Researcher: The target is a pyridoxamine 5'-phosphate oxidase N-terminal domain-containing protein from Actinomycetota.

Target: MTTLDALGRSRYVSLTTYRKDGTAVATPVWHAVADGELVVWTRSDAWKVKRIRNNGKVVVTACDVRGRIAQGAPSAEGTARLVEEATALDRIRKLLSRKYTWQFWLVSWPARVVRRGKQPHTGIVVTF

Starting nanobody, numbered sequentially: ELQLVESGGGLVQAGGSLTVSCAASGDTSFIIYMGWSRQAPGKERELVAEILYDGTTYYADTVKGRFTISRDNAKNTLYLQMNSLKPEDTAMYYCAATDVYGGDLEFHWGQGTQVTVSG

Structure prediction before any mutation:
């Protein structure tokens, strides 16, 4: 079983991104693995998006719902790119919807948020 | 931003019972995890009990059978019913939660509520 396969089996991963000064910032995220890549759905104004725009180096590590990392947890270094094109975002939404089912639907349900002002999202695609 | 406020701590005699509460406010419709941890003086913070969105619970061995975690989703309030209290249960009790905001998981601690069990 590959490390990427193990990461895909994990319900959550901690995504490590880097500040300009090299400081690591790890945040747990919903993710899916497909076609040899790991995909993440996040708000466009999130700090991790700004960090990836400056530095695409990332580390992906399996974690629990609190972001805790067990000894021996699968981990891999990768390169992240941002995607904002509608077709690519729809692909990511479908992958996450398949994995997280009703929970993803609840998070994406706030059509009321869309009516008060659009909450734009950005996809993160990690290659290894 | 999600805020967690604990209450209900106090002084209780050994063998007694106490309920601590945690009120969650802010954008609470996306909470997927809540739990209680405790920290006694000079010790590390330890997990006591947790409850997932689907109602699945976990208890530390040291409290199993004595403590009950529950959640009122309508009030976004977490409870810990503590029975058969021992002096060893003396600690600051912290509420914790994970919510999902735009695909990101965010973990939060409360400020804590003191429980003191005198023998």
């Amino acid at each position: 079983m590959t490390t990427l396969d193990a990461l895909g089996r994990s319900r959550y991963v901690s995504l490590t991104t880097y500040r300009k000064d090299g400081t690591a910032v790890a945040t747990p995220v919903w993710h899916a693995v497909a076609d040899g890549e790991l995909v993440v759905w996040t708000r466009s104004d999130a700090w991790k998006v700004k960090r990836i725009r400056n530095n695409g180096k990332v580390v992906v590590t399996a974690c629990d719902v609190r972001g805790r990392i067990a000894q021996g947890a699968p981990s891999a270094e990768g390169t992240a790119r941002l995607v904002e094109e509608a077709t690519a975002l729809d692909r990511i939404r479908k992958l996450l919807s398949r994995k997280y089912t009703w929970q993803f639907w609840l998070v994406s349900w706030p059509a009321r948020v869309v009516r008060r002002g659009k909450q734009p999202h950005t996809g993160i695609v990690v290659t290894f | 931003e999600l805020q967690l406020v604990e209450s209900g701590g106090g002084l209780v005699q050994a063998g007694g019972s106490l309920t601590v509460s945690c009120a969650a406010s802010g954008d609470t419709s996306f909470i997927i995890y809540m739990g209680w941890s405790r920290q006694a003086p000079g010790k590390e913070r330890e997990l006591v009990a947790e409850i997932l969105y689907d109602g699945t619970t976990y208890y530390a061995d040291t409290v199993k059978g004595r403590f009950t975690i529950s959640r009122d989703n309508a009030k976004n309030t977490l409870y810990l019913q503590m029975n058969s209290l021992k002096p060893e249960d003396t600690a600051m009790y912290y509420c914790a939660a994970t919510d999902v905001y735009g695909g990101d998981l965010e973990f939060h601690w409360g400020q804590g509520t003191q429980v003191t069990v005198s023998g």

Modeller: Nothing here is measured; all structures and effects on binding are computed.

Researcher: Claim: D104L, in the binder's CDR3, improves on the starting design. Agree or disagree?

Modeller: Disagree; it is predicted to bind far worse. D104 hydrogen-bonds to target T42 and forms a salt bridge with target K48. A leucine side chain can do neither, which may explain why the variant has no reliable placement. The start remains the baseline.

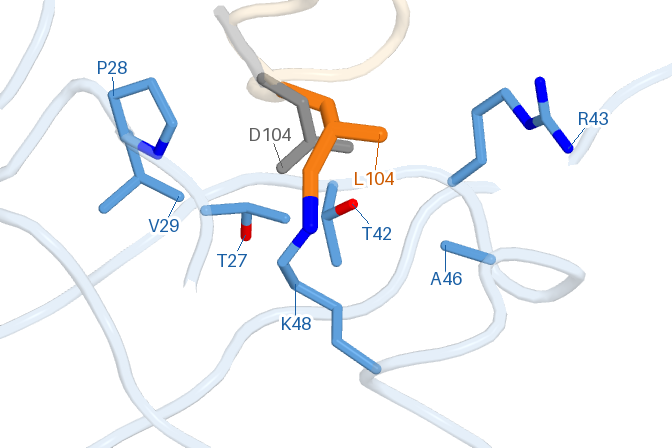
D104L near target T42 and K48, with the old side chain gray, the new one orange and target residues blue. Throughout, dashed lines are the polar contacts of just the one model drawn; the text goes by what most predictions agree on, which may be fewer bonds.

Researcher: Is G102Y, also in CDR3, bad news for binding?

Modeller: No, it is very good news for predicted binding. Glycine only grazes target W41, T42, R43 and H121. Tyrosine rests against these, reaches target R112 and Q119, and hydrogen-bonds to the Q119 backbone, apparently filling vacant space. Binder Y101 also gains contact with target R116. This becomes the baseline.

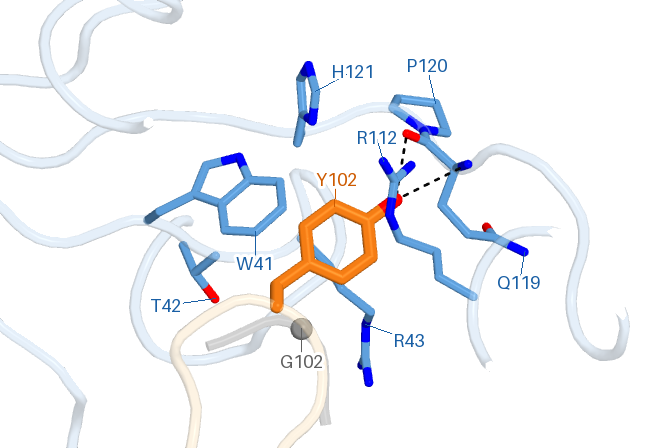
G102Y among target W41, T42, R43, Q119 and H121.

Researcher: Should D104Q go into affinity maturation?

Modeller: No; it sharply undermines predicted binding, and no convincing bound arrangement emerges. Glutamine can hydrogen-bond but is longer and neutral. Together with leucine, it suggests that target T42 and K48 favor a short, negatively charged partner.

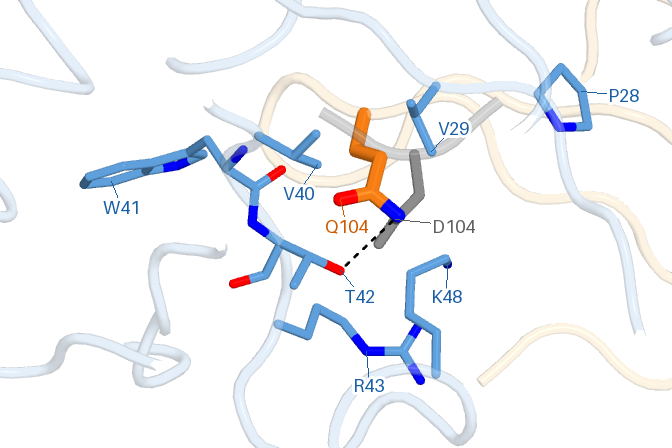
D104Q beside target T42, R43 and K48.

Researcher: Claim: Y53S, in CDR2, binds better than the baseline. Agree or disagree?

Modeller: Disagree; the predictions are about equal. Tyrosine lies against target R11 and Q103, whereas serine hydrogen-bonds to Q103, and binder Y102 gains a backbone hydrogen bond with target T42. These may offset the lost packing. The baseline keeps Y53.

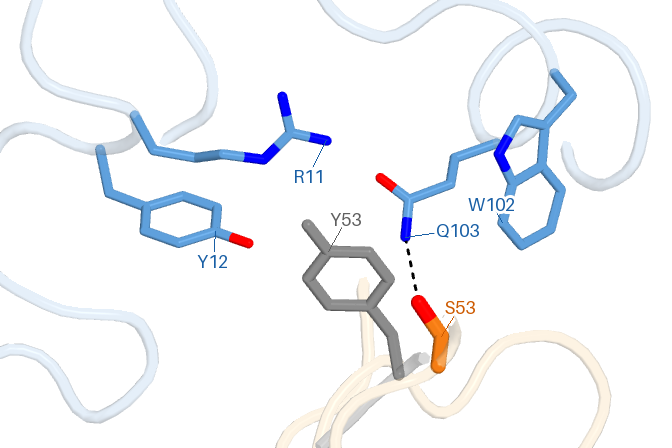
Y53S near target R11, W102 and Q103.

Researcher: Does F30G, in CDR1, spell trouble?

Modeller: Yes, modelled binding is far worse. F30 sits against Q103 and V107 on a target helix. Glycine removes the ring, probably taking away a hydrophobic anchor, and the binder's position becomes uncertain. F30 stays.

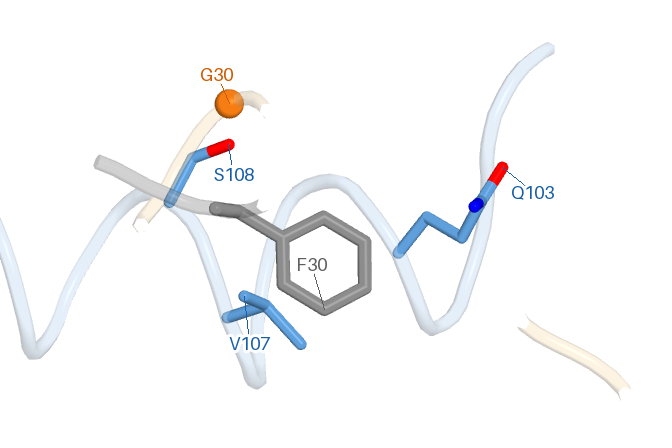
F30G laid onto the earlier design's pose, near target Q103 and V107.

Researcher: Should Y58T, in CDR2, be carried forward?

Modeller: Yes; it boosts predicted binding and joins the baseline. Neither residue touches the target consistently, and binder Y53 loses its packing against target Q103. The contacts do not explain this gain.

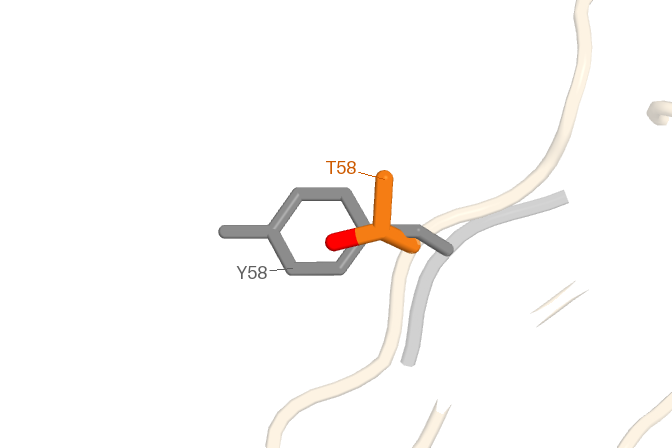
Y58T, with no target residue close enough to draw.

Researcher: Claim: Y102L makes a better binder. Agree or disagree?

Modeller: Disagree; it is expected to bind worse. Leucine retains contact with target R43 but loses target W41, T42, Q119 and H121, including the hydrogen bond to Q119. Hydrophobicity seems insufficient without the ring's reach, so Y102 stays.

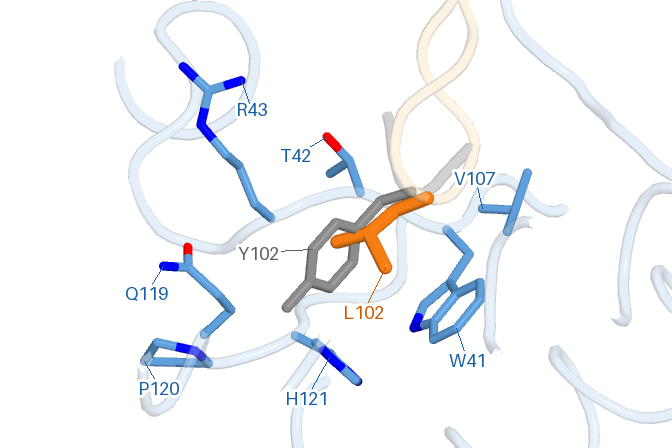
Y102L among target W41, R43, Q119 and H121.

Researcher: Is Y33Q/D104W, spanning CDR1 and CDR3, bad news?

Modeller: Yes, predicted binding falls steeply, with no dependable pose, and both are left out. In the baseline, Y33 lies against target V65 and R66, while D104 engages target T42 and K48. Earlier steps suggest that losing the aspartate could suffice, but this step cannot separate the substitutions.

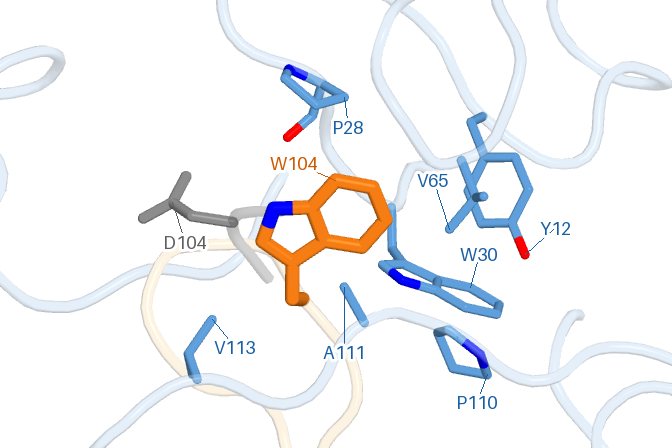
D104W with target Y12, P28, W30 and V65.

Researcher: Does F107Y, in CDR3, belong in the maturation round?

Modeller: No; it weakens computed binding. Either ring meets target R66, but binder framework residue W109 loses its contact with that arginine, while binder Y53 regains target Q103. The added hydroxyl may disturb the aromatic packing around R66.

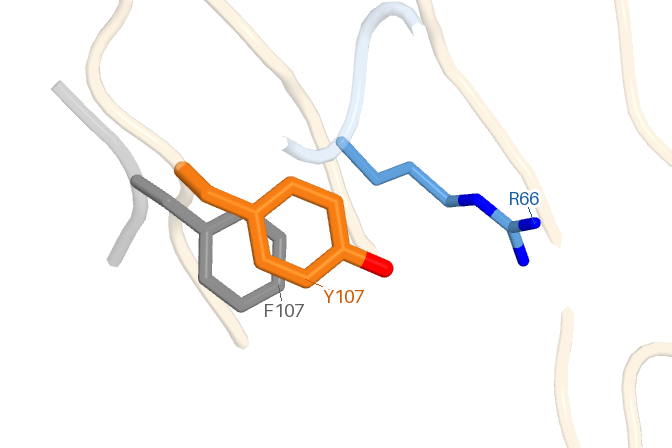
F107Y beside target R66.

Researcher: Claim: Y102F/L105I, both in CDR3, beats the baseline. Agree or disagree?

Modeller: Disagree; its predicted binding is far worse, so the baseline stands. F102 touches target R43 and A111 and makes a backbone hydrogen bond to target H121, but lacks tyrosine's broad packing and its bond to target Q119. I105 loses target V65. Binder G103 also loses backbone hydrogen bonds with target W30 and W41, although binder E106 gains a salt bridge to target R43. Neither substitution can be singled out here.

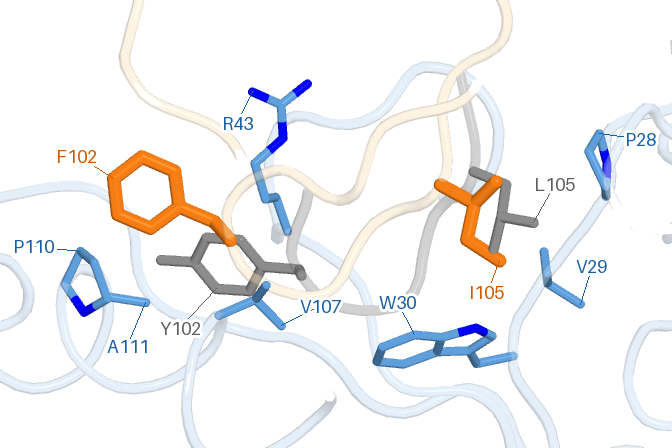
Y102F/L105I near target P28, W30, R43 and A111.

Researcher: Is Y102R bad news for the interface?

Modeller: Yes, it is modelled to bind far worse and is set aside. Of tyrosine's partners, arginine keeps only target R43, where like charges may repel. Backbone hydrogen bonds also disappear between binder G103 and target W30 and W41, and between binder L105 and target P28, suggesting that the loop is unseated.

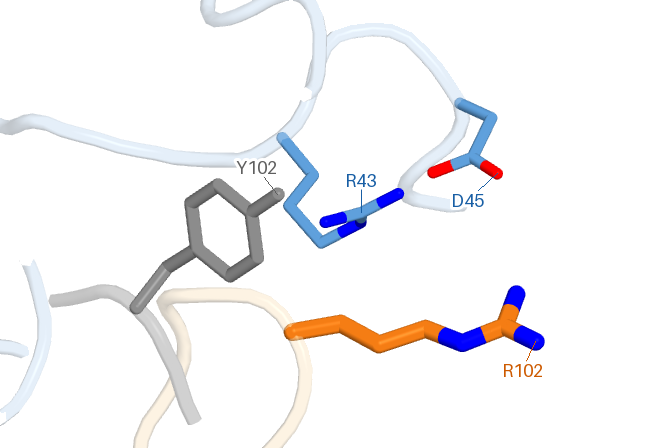
Y102R near target R43 and D45, with the old binder laid onto the new pose.

Researcher: Should L105I go forward on its own?

Modeller: No; even alone it greatly reduces predicted binding. Both isomers contact target Y12, P28, V29 and W30, but isoleucine loses target V65 and the backbone bond with P28. Binder T98 loses its hydrogen bond to V65, and binder Y102 its packing against target W41 and T42. New contacts, including binder E106's salt bridge to target R43, apparently cannot compensate. Branching closer to the backbone may shift the loop.

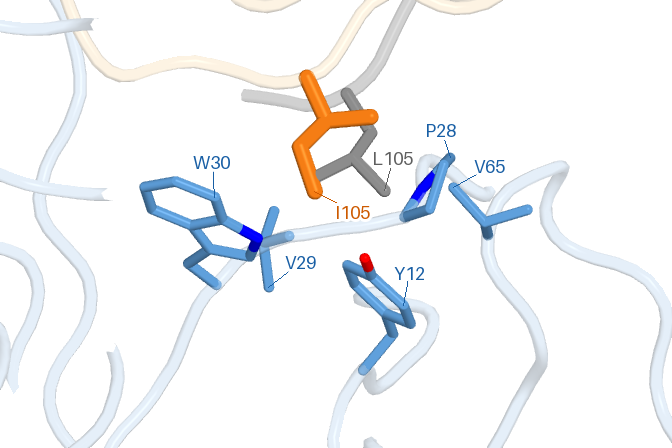
L105I among target Y12, P28, V29, W30 and V65.

Researcher: Claim: D27W/T28I, in CDR1, improves binding. Agree or disagree?

Modeller: Agree; it is predicted to bind better and becomes the baseline. D27's backbone hydrogen bond to target R116 gives way to a glancing contact between W27 and target R115. T28 brushes target R112 and R116, whereas I28 has no lasting partner. These sparse contacts leave the gain unexplained, and the credit belongs to the pair.

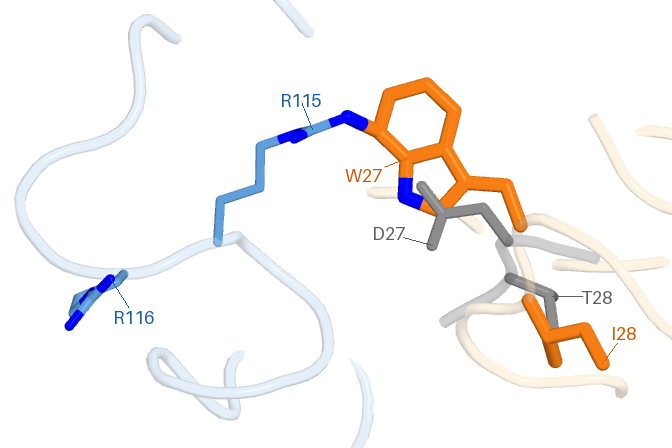
D27W/T28I near target R115 and R116.

Researcher: Would I32T/V100Y, in CDR1 and CDR3, be bad news?

Modeller: Yes, expected binding drops heavily, and the variant cannot be placed with confidence. I32 only skims target Y12, V65 and Q103, while V100 nestles against target W30 and V107. Tyrosine might crowd that space, but threonine's polarity could also matter. Neither is kept.

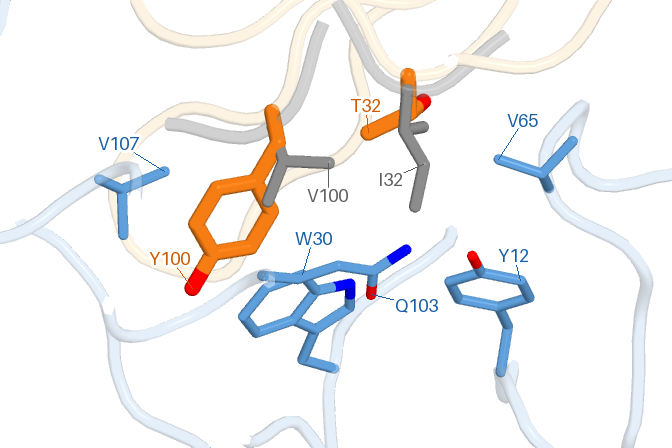
I32T/V100Y with target Y12, W30, V65, Q103 and V107.

Researcher: Should Y53K enter affinity maturation?

Modeller: No; it lowers predicted binding. Y53 now leans on target W102 and L106, and lysine keeps only W102. Since serine is tolerated on an earlier baseline, the trouble may be charge beside a hydrophobic patch more than loss of the ring.

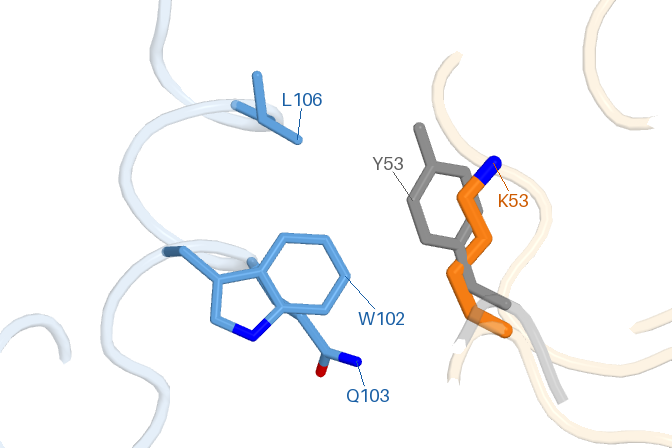
Y53K beside target W102, Q103 and L106.

Researcher: Which design ranks highest overall?

Modeller: The D27W/T28I/Y58T/G102Y variant, which has a confidently modelled interface and is predicted to bind far better than the start.

Its sequence: ELQLVESGGGLVQAGGSLTVSCAASGWISFIIYMGWSRQAPGKERELVAEILYDGTTTYADTVKGRFTISRDNAKNTLYLQMNSLKPEDTAMYYCAATDVYYGDLEFHWGQGTQVTVSG

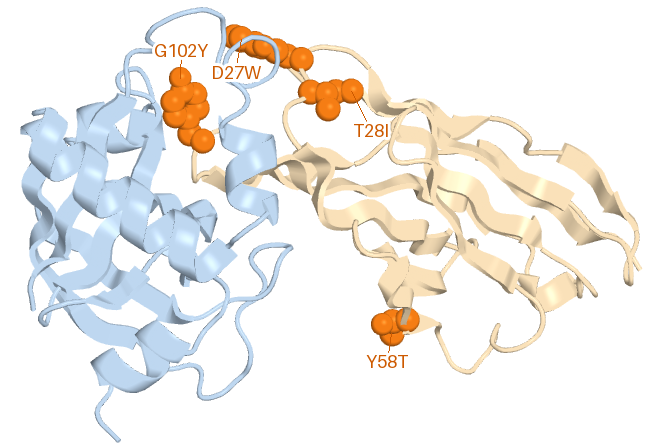
The final complex, with the target pale blue, the binder pale orange and the side chains of D27W/T28I/Y58T/G102Y as orange spheres.

Researcher: What does this target want from a binder?

Modeller: The predictions favor a closely fitted CDR3. That means tyrosine at 102 spanning target W41, T42, R43, Q119 and H121, aspartate at 104 for target T42 and K48, and leucine at 105 against target Y12, P28, V29, W30 and V65. The backbone of binder G103 pairs with target W30 and W41.

Around that loop, they favor binder F30's ring against the target helix carrying W102 and V107, an uncharged residue at binder position 53, and binder aromatics Y33, F107 and W109 around target R66. Binder T58 and the W27/I28 pair are favored for unclear reasons.

They argue against removing the binder's charge at 104 or ring at 30, placing positive charge at 53 or 102, using glycine or leucine at 102, and combining I32T with V100Y. Even the conservative L105I and F107Y cost predicted binding.